# Recognition of a Maritimibacter lipocalin by a minibinder

The target, a lipocalin from Maritimibacter or possibly one domain of it: MKRLFILAFALVLASCASKPAGYRDASVPMQAVVGFQPELAARLWDEVAAIGRQPGGQWLMVLSGGAVLNVTAPGITGQMSPMGPGRLSLNGREVRVLWVDTAYRTLVLAAVDGTFATVLNDGPDLPADRAQVVREILDWNGFDLNQLR

The starting binder, 68 residues long: MNKVFVVFRNKDGRQKAEEIAETDEDELSDAEVEEIRELFESEGLRPIAIFIESDNEAKKVYWFERSQ

In silico complex, binder last:
Amino acid sequence: MKRLFILAFALVLASCASKPAGYRDASVPMQAVVGFQPELAARLWDEVAAIGRQPGGQWLMVLSGGAVLNVTAPGITGQMSPMGPGRLSLNGREVRVLWVDTAYRTLVLAAVDGTFATVLNDGPDLPADRAQVVREILDWNGFDLNQLR
Amino acid sequence: MNKVFVVFRNKDGRQKAEEIAETDEDELSDAEVEEIRELFESEGLRPIAIFIESDNEAKKVYWFERSQ
Repeated sequence: MKRLFILAFALVLASCASKPAGYRDASVPMQAVVGFQPELAARLWDEVAAIGRQPGGQWLMVLSGGAVLNVTAPGITGQMSPMGPGRLSLNGREVRVLWVDTAYRTLVLAAVDGTFATVLNDGPDLPADRAQVVREILDWNGFDLNQLR
Repeated sequence: MNKVFVVFRNKDGRQKAEEIAETDEDELSDAEVEEIRELFESEGLRPIAIFIESDNEAKKVYWFERSQ
């Protein structure tokens, strides 16, 4: 009977196929902006660049009681709840604010597990000076900039 | 069932969003979009966009004004 070998072979393939790809060097500490204010991020954002996901859509963030943000975006719906300064829980995943400019026009979020990063902007066009800051921030936090789309 | 949000600036200039309706439709007619704009403007608010959430993700955005 060969059924056991077939099942074992299928399980091995499924395991390999389901392993998530990490887009950052986990040996690099990930930072978080201490002064992040969720109420200032409660807005409609254009996703102008990303790692580990397709950009070009919008993220709607709606403030919901206290410092909690309800998030609706392509492939992501959930609450972003505070875990500490610049540290948020989104659907059980820790996400950190890596950078936000003083006017809250550009916001960089990244998953601590390295599965994605996103660059959110007030409008579809990110000015070159902030685009450079964003790339430096992602690089400093261990992300592979070759994966930035 | 799709949720319809309006994104607007209040009188203080702060951006906010409010759910205004739920619908089975994935789109709004031009007349419905215009009616929503007029309603918010009549209340002294500056509408920015209508955002339709379907199946837990964004499906359609109607822009009244687009940031630069």

The site lay mainly on the target's strands, where the nonpolar L44, L60 and V62 were accompanied by the polar Q58, N70, T72 and T77. It also included the charged R43 and D122 and the helical residues E39 and L40. Every structure and binding effect described here was a computational prediction, not a measurement.

Edits were made in the binder, each trial starting from the best design so far, called the parent sequence.

## 1. Positions 11, 31 and 37

The edits were K to P at loop position 11, and A to E at position 31 and R to K at position 37 in the helix. None of the original residues held steady contact with the target.

The predicted outcome was a large loss of binding, and the binder could not be placed reliably. The contacts did not explain this. Proline may have strained the loop, but its effect was not isolated.

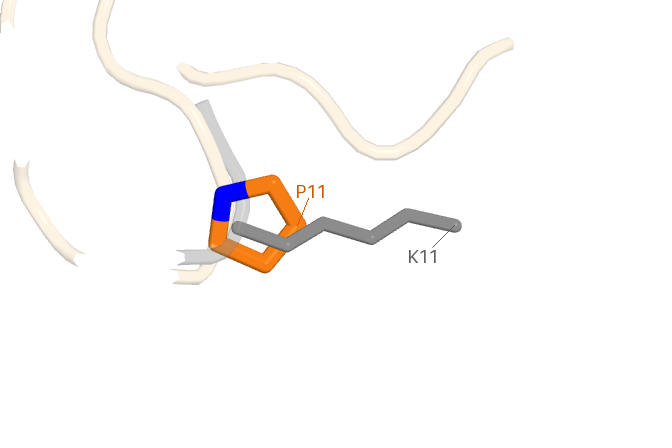
K to P at position 11, with no target residue near enough to draw; close-ups show old side chains in gray, new ones in orange and target residues in blue. Each close-up shows one of several predicted models, with close polar atoms joined by dashes; the discussion ignores those that don't recur across predictions.

## 2. Positions 15 and 53

This trial combined Q to V at position 15 with E to K at position 53. Binder Q15 had rested against target R43 and hydrogen-bonded to the L44 backbone, while binder E53 had touched and hydrogen-bonded to target T72.

Predicted affinity fell steeply relative to the parent sequence, and no dependable complex emerged. Valine's side chain cannot form hydrogen bonds, which made position 15 a plausible cause, although the charge reversal could also have contributed.

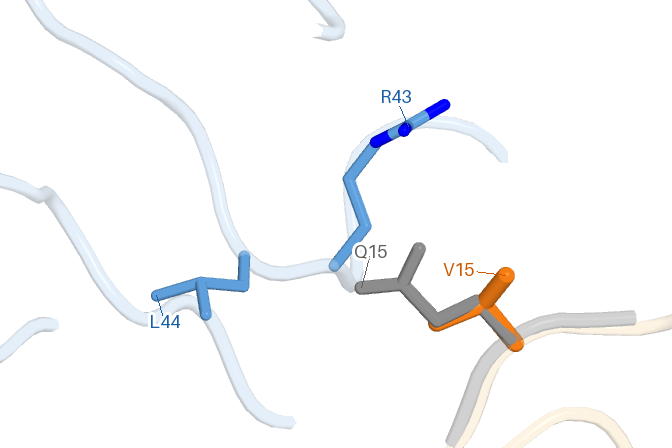
Q to V at position 15, with target R43 and L44.

## 3. Position 57

The edit was E to K at position 57, in the fourth strand. The glutamate had hydrogen-bonded to the backbone of target G75.

Binding would probably be severely compromised by this edit, which left the binder's placement uncertain. Lysine cannot accept a hydrogen bond as glutamate does, and its positive charge may have been unwelcome here.

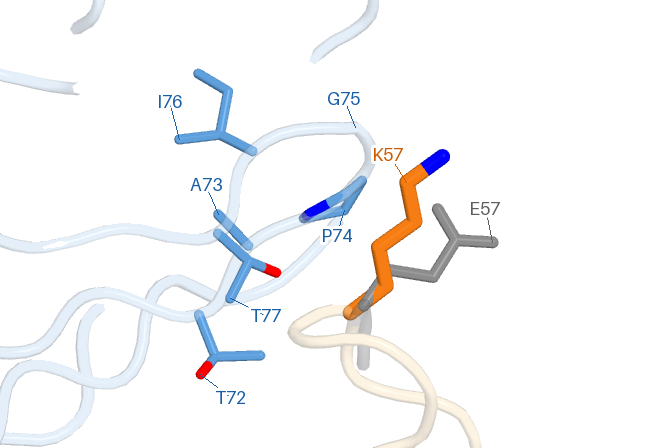
E to K at position 57, with the target stretch from T72 to T77.

## 4. Positions 5 and 19

The edits were F to V at position 5 and E to Q at position 19. Binder F5 had lain against target L60, whereas E19 had no lasting contact.

The variant was predicted to be a far better binder, and it became the parent sequence. Binder V5 met target V62, which Q19 also grazed, and the whole binder shifted. Its R9 formed a salt bridge with target D122, and its A17 settled against target R43 while making a backbone-to-backbone hydrogen bond with A42.

In exchange, binder F51 left target T72, W63 left Q58, and E57 lost its bond to G75. The smaller valine may have allowed a closer fit, but neither edit was tested alone.

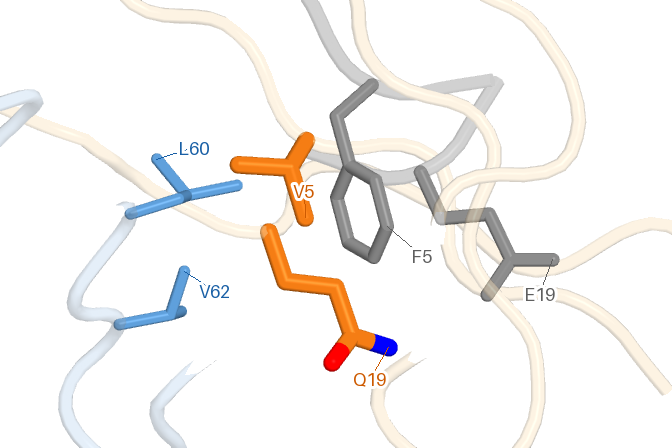
F to V at position 5 and E to Q at position 19, with target L60 and V62.

## 5. Positions 3 and 53

Here K to D at position 3 accompanied E to K at position 53. Binder K3 had brushed target N70, and E53 had lain against target L60 while hydrogen-bonding to T72.

In summary, the predicted change was neutral, and the parent sequence was kept. Binder D3 made no steady contact, K53 only skimmed target L60 and T72, and W63 regained target Q58. The glutamate's hydrogen bond thus seemed dispensable. This also cast suspicion on position 15 in trial 2, though that trial had a different parent.

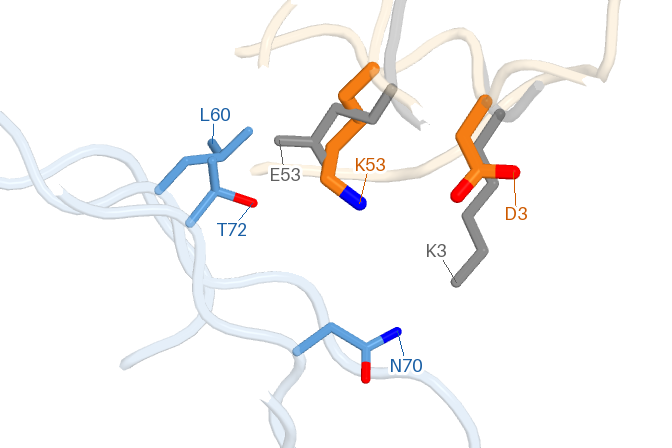
E to K at position 53 and K to D at position 3, with target L60, N70 and T72.

## 6. Position 17

The edit was A to Y at position 17, in the second strand. The alanine had sat against target R43, with its backbone bonded to that of A42.

Judged against the parent sequence, tyrosine conferred greatly diminished predicted binding, with no credible placement. A backbone hydrogen bond holds two chains close, and there was probably too little room for an aromatic ring.

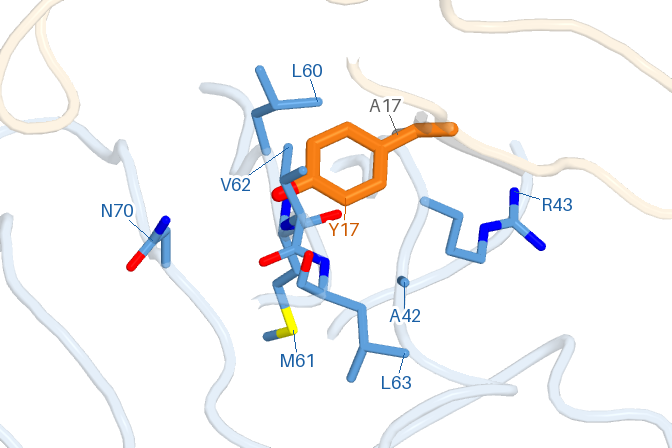
A to Y at position 17, with target residues including A42, R43, L60 and V62.

## 7. Position 9

This trial made R to E at position 9, in the first strand. The arginine had formed a salt bridge with target D122 while lying near the like-charged R43.

The computed outcome was a large loss of binding. The binder adopted another orientation, in which E9 had no steady partner. Glutamate might have complemented target R43, but the attraction to D122 apparently mattered more than the neighboring repulsion.

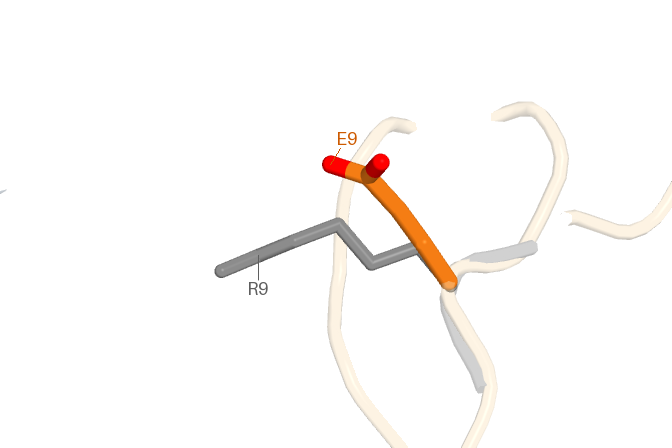
R to E at position 9, with no target residue near enough to draw.

## 8. Positions 9 and 14

The edits were R to L at position 9 and R to Q at position 14. Binder R9 had paired with target D122, and R14 had lightly touched target L40, A103 and Y104.

Modelled affinity decreased sharply, and the complex could not be positioned with confidence. Leucine cannot form a salt bridge, so the result agreed with trial 7, although position 14 may have shared responsibility.

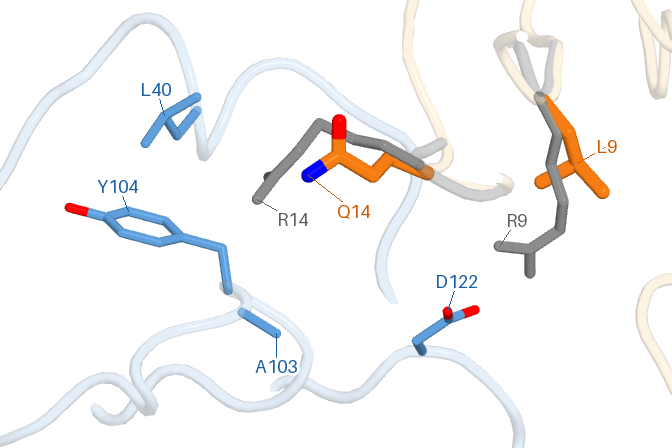
R to Q at position 14 and R to L at position 9, with target L40, A103, Y104 and D122.

## 9. Positions 7 and 58

This trial paired V to I at position 7 with A to T at position 58. Binder V7 had rested on target L44, and A58 had just reached target T72.

Binding would probably be unaffected by these edits, and they were not retained. Both new residues kept the same contacts, suggesting that these sites could accommodate modest growth but gained little from it.

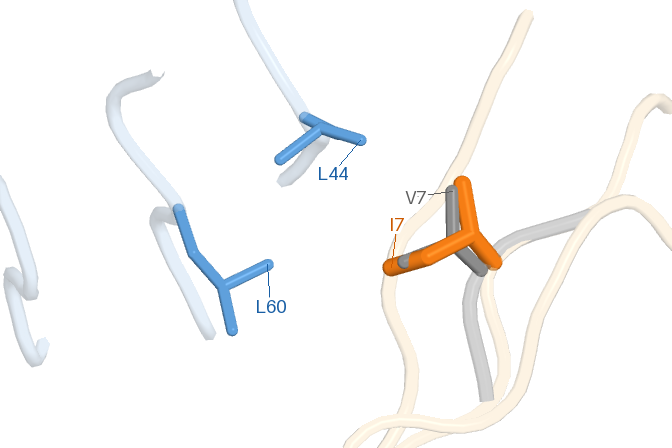
V to I at position 7, with target L44 and L60.

## 10. Position 60

The edit was K to A at position 60 of the binder, in its fourth strand. The lysine had made no persistent contact with the target.

The variant was predicted to bind better and became the parent sequence. The alanine made no contact either, but nearby, binder A58 settled onto target T72 and the N56 backbone hydrogen-bonded to target T77. The benefit was presumably indirect: removing a long, charged side chain may have helped this strand seat itself.

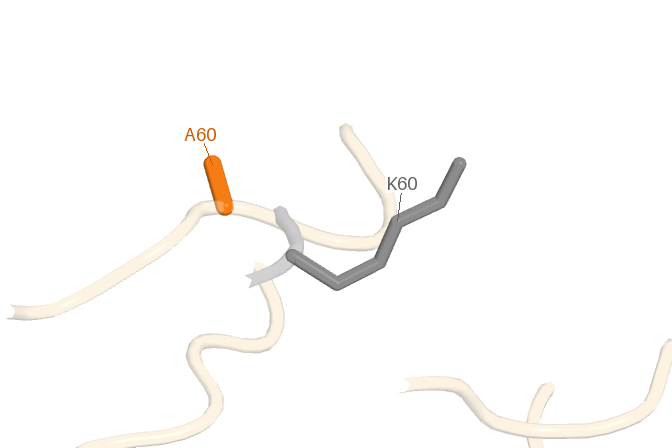
K to A at binder position 60, with no target residue near enough to draw.

## 11. Positions 14 and 57

The edits were R to L at position 14 and E to R at position 57. In this parent, binder R14 had lain against target L40, and E57 had grazed target T72.

The predictions amounted to a major setback, with no trustworthy bound arrangement. A positive charge at position 57 echoed trial 3, but the loss of R14 could not be excluded as a cause.

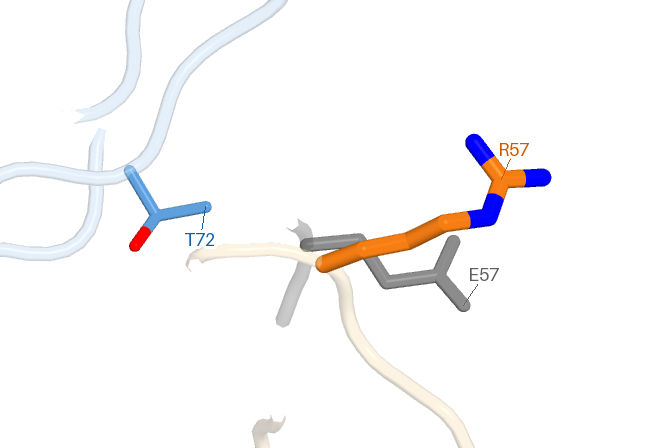
E to R at position 57, with target T72.

## 12. Positions 9 and 14

This trial combined R to N at position 9 with R to L at position 14. The arginines had engaged target D122 and L40, respectively.

Against the parent sequence, the pair conferred much weaker predicted binding. The binder lay differently, and neither new residue held a contact. Acidic, nonpolar and neutral polar replacements had now all fared badly at position 9, consistent with a need for positive charge. Position 14 was never varied alone.

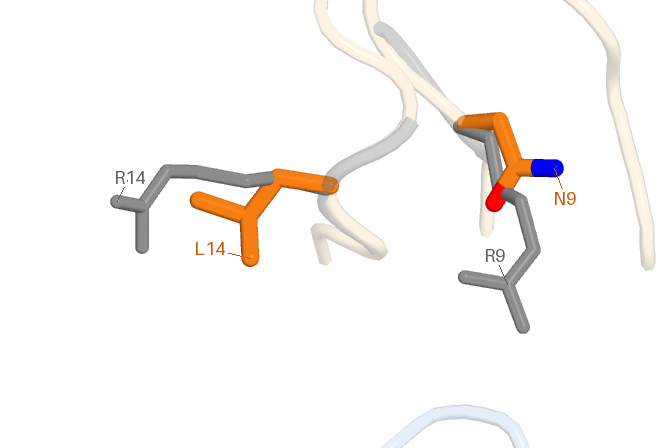
R to L at position 14 and R to N at position 9, with no target residue near enough to draw.

## 13. Positions 16 and 18

The edits were K to R at position 16 and E to M at position 18, both in the second strand. Binder K16 had skimmed target E39, A42 and R43, and E18 had brushed target V62.

The expected outcome was a large loss of binding. The new residues kept those light contacts, with R16 also reaching target L40. Elsewhere, binder N56 settled against target T77 and A58 drew back from T72. These small changes did not account for so large an effect.

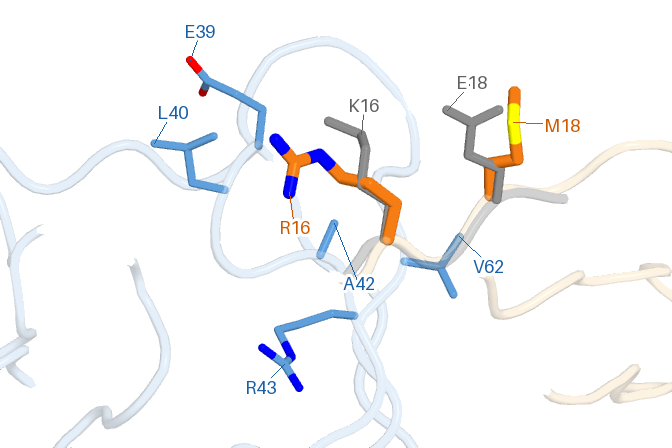
K to R at position 16 and E to M at position 18, with target E39, L40, A42, R43 and V62.

## 14. Position 57

The edit E to K at position 57 was repeated in the current parent, where the glutamate had only grazed target T72.

Predicted affinity decreased. Lysine grazed T72 as well, but binder V5 lost its packing with target L60, A58 its packing with T72, and N56 its bond to T77. Since this parent had no bond to target G75 to lose, the positive charge itself seemed the likelier problem.

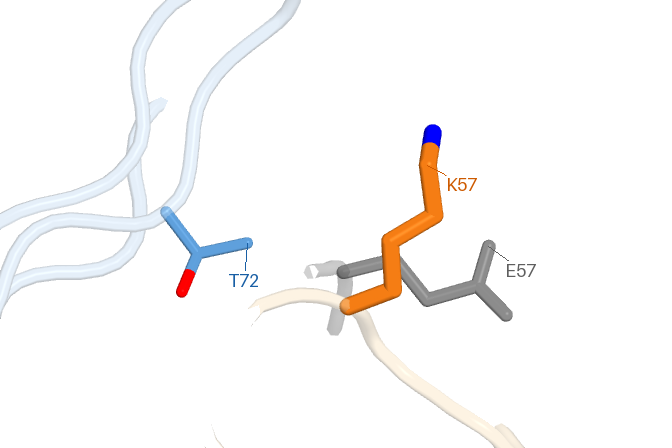
E to K at position 57, with target T72.

## 15. Positions 48, 53 and 56

The edits were I to V at position 48, E to I at position 53 and N to G at position 56. Binder I48 had no steady contact, E53 had hydrogen-bonded to target T72, and the backbone of N56, in a loop, had bonded to target T77.

Binding would probably be improved by this combination, which became the parent sequence. Binder I53 nestled against target L60 and the G56 backbone bonded to T72, while A58 loosened from T72 and V48 still made no steady contact. Isoleucine plausibly suited the leucine surface, and glycine's flexibility may have let the loop take over the bond to T72. No edit could be credited individually.

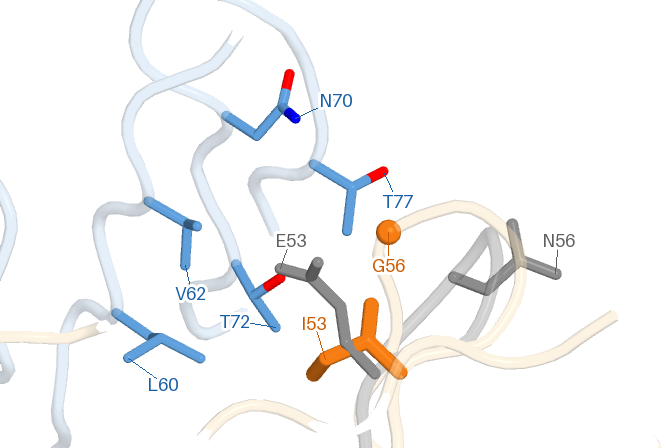
E to I at position 53 and N to G at position 56, with target L60, V62, N70, T72 and T77.

## 16. Positions 17, 51 and 58

This trial made A to G at position 17, F to M at position 51 and A to Q at position 58. Binder A17 had engaged target A42 and R43, F51 had covered target L44 and L60, and A58 had lightly touched target T72.

The variant was predicted to be a far poorer binder, and it took up a different orientation. Binder G17 lost its hold, and M51 lay on target L60, V62 and N70 instead of L44. Binder Q58 met target N70 and T77 and formed hydrogen bonds with N70, V71, T72 and G78. These new interactions apparently could not compensate for the lost anchoring, though the edits were not separated.

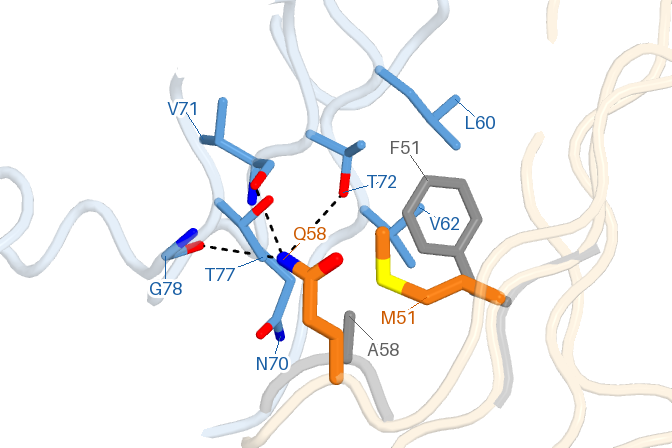
F to M at position 51 and A to Q at position 58, with target residues including L60, V62, N70, T72 and T77.

## 17. Position 57

The edit was E to Q at position 57, where the glutamate had brushed target T72 and T77.

In summary, predicted binding was essentially unchanged, and the parent sequence stood. Glutamine kept a light contact with T72. Negative charge therefore seemed unnecessary here, supporting the inference that the earlier losses came from introducing a long, basic side chain.

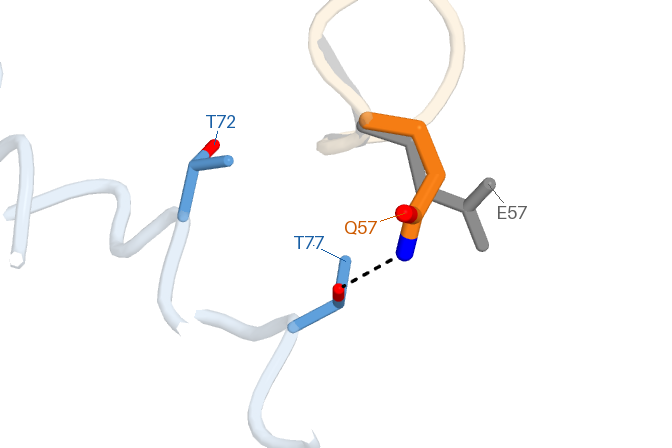
E to Q at position 57, with target T72 and T77.

## The resulting design

The best design came from trial 15: MNKVVVVFRNKDGRQKAEQIAETDEDELSDAEVEEIRELFESEGLRPVAIFIISDGEAKAVYWFERSQ

It carried the edits of trials 4, 10 and 15, giving V5, Q19, V48, I53, G56 and A60. It was predicted to bind far better than the starting design, with a confidently modelled interface.

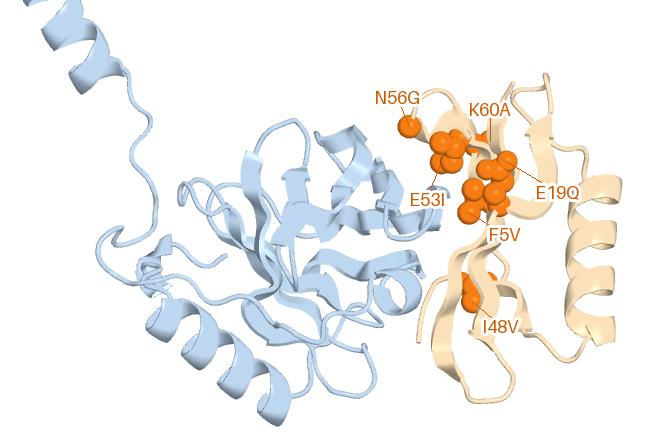
The whole final complex, with the target in pale blue, the binder in pale orange and side chains that differ from the start as orange spheres.

## What the target wants from a binder

The predictions favored a nonpolar face over target L44, L60 and V62. Binder V5 met L60 and V62, V7 met L44, and I53 met L60, while the aromatic F51 spanned L44 and L60 and W63 spanned L44 and Q58. Isoleucine was also tolerated at position 7.

Around this face, they favored arginine at binder position 9 for target D122, glutamine at 15 for R43 and the L44 backbone, and alanine at 17 for close approach to A42. Glycine at 56 offered its backbone to target T72, and alanine was preferred to lysine at binder position 60. Of these preferences, only those at 9, 17 and 60 rested on single edits.

The predictions argued against replacing binder R9, placing bulk at position 17, or putting a basic residue at position 57, where glutamate or glutamine served about equally well.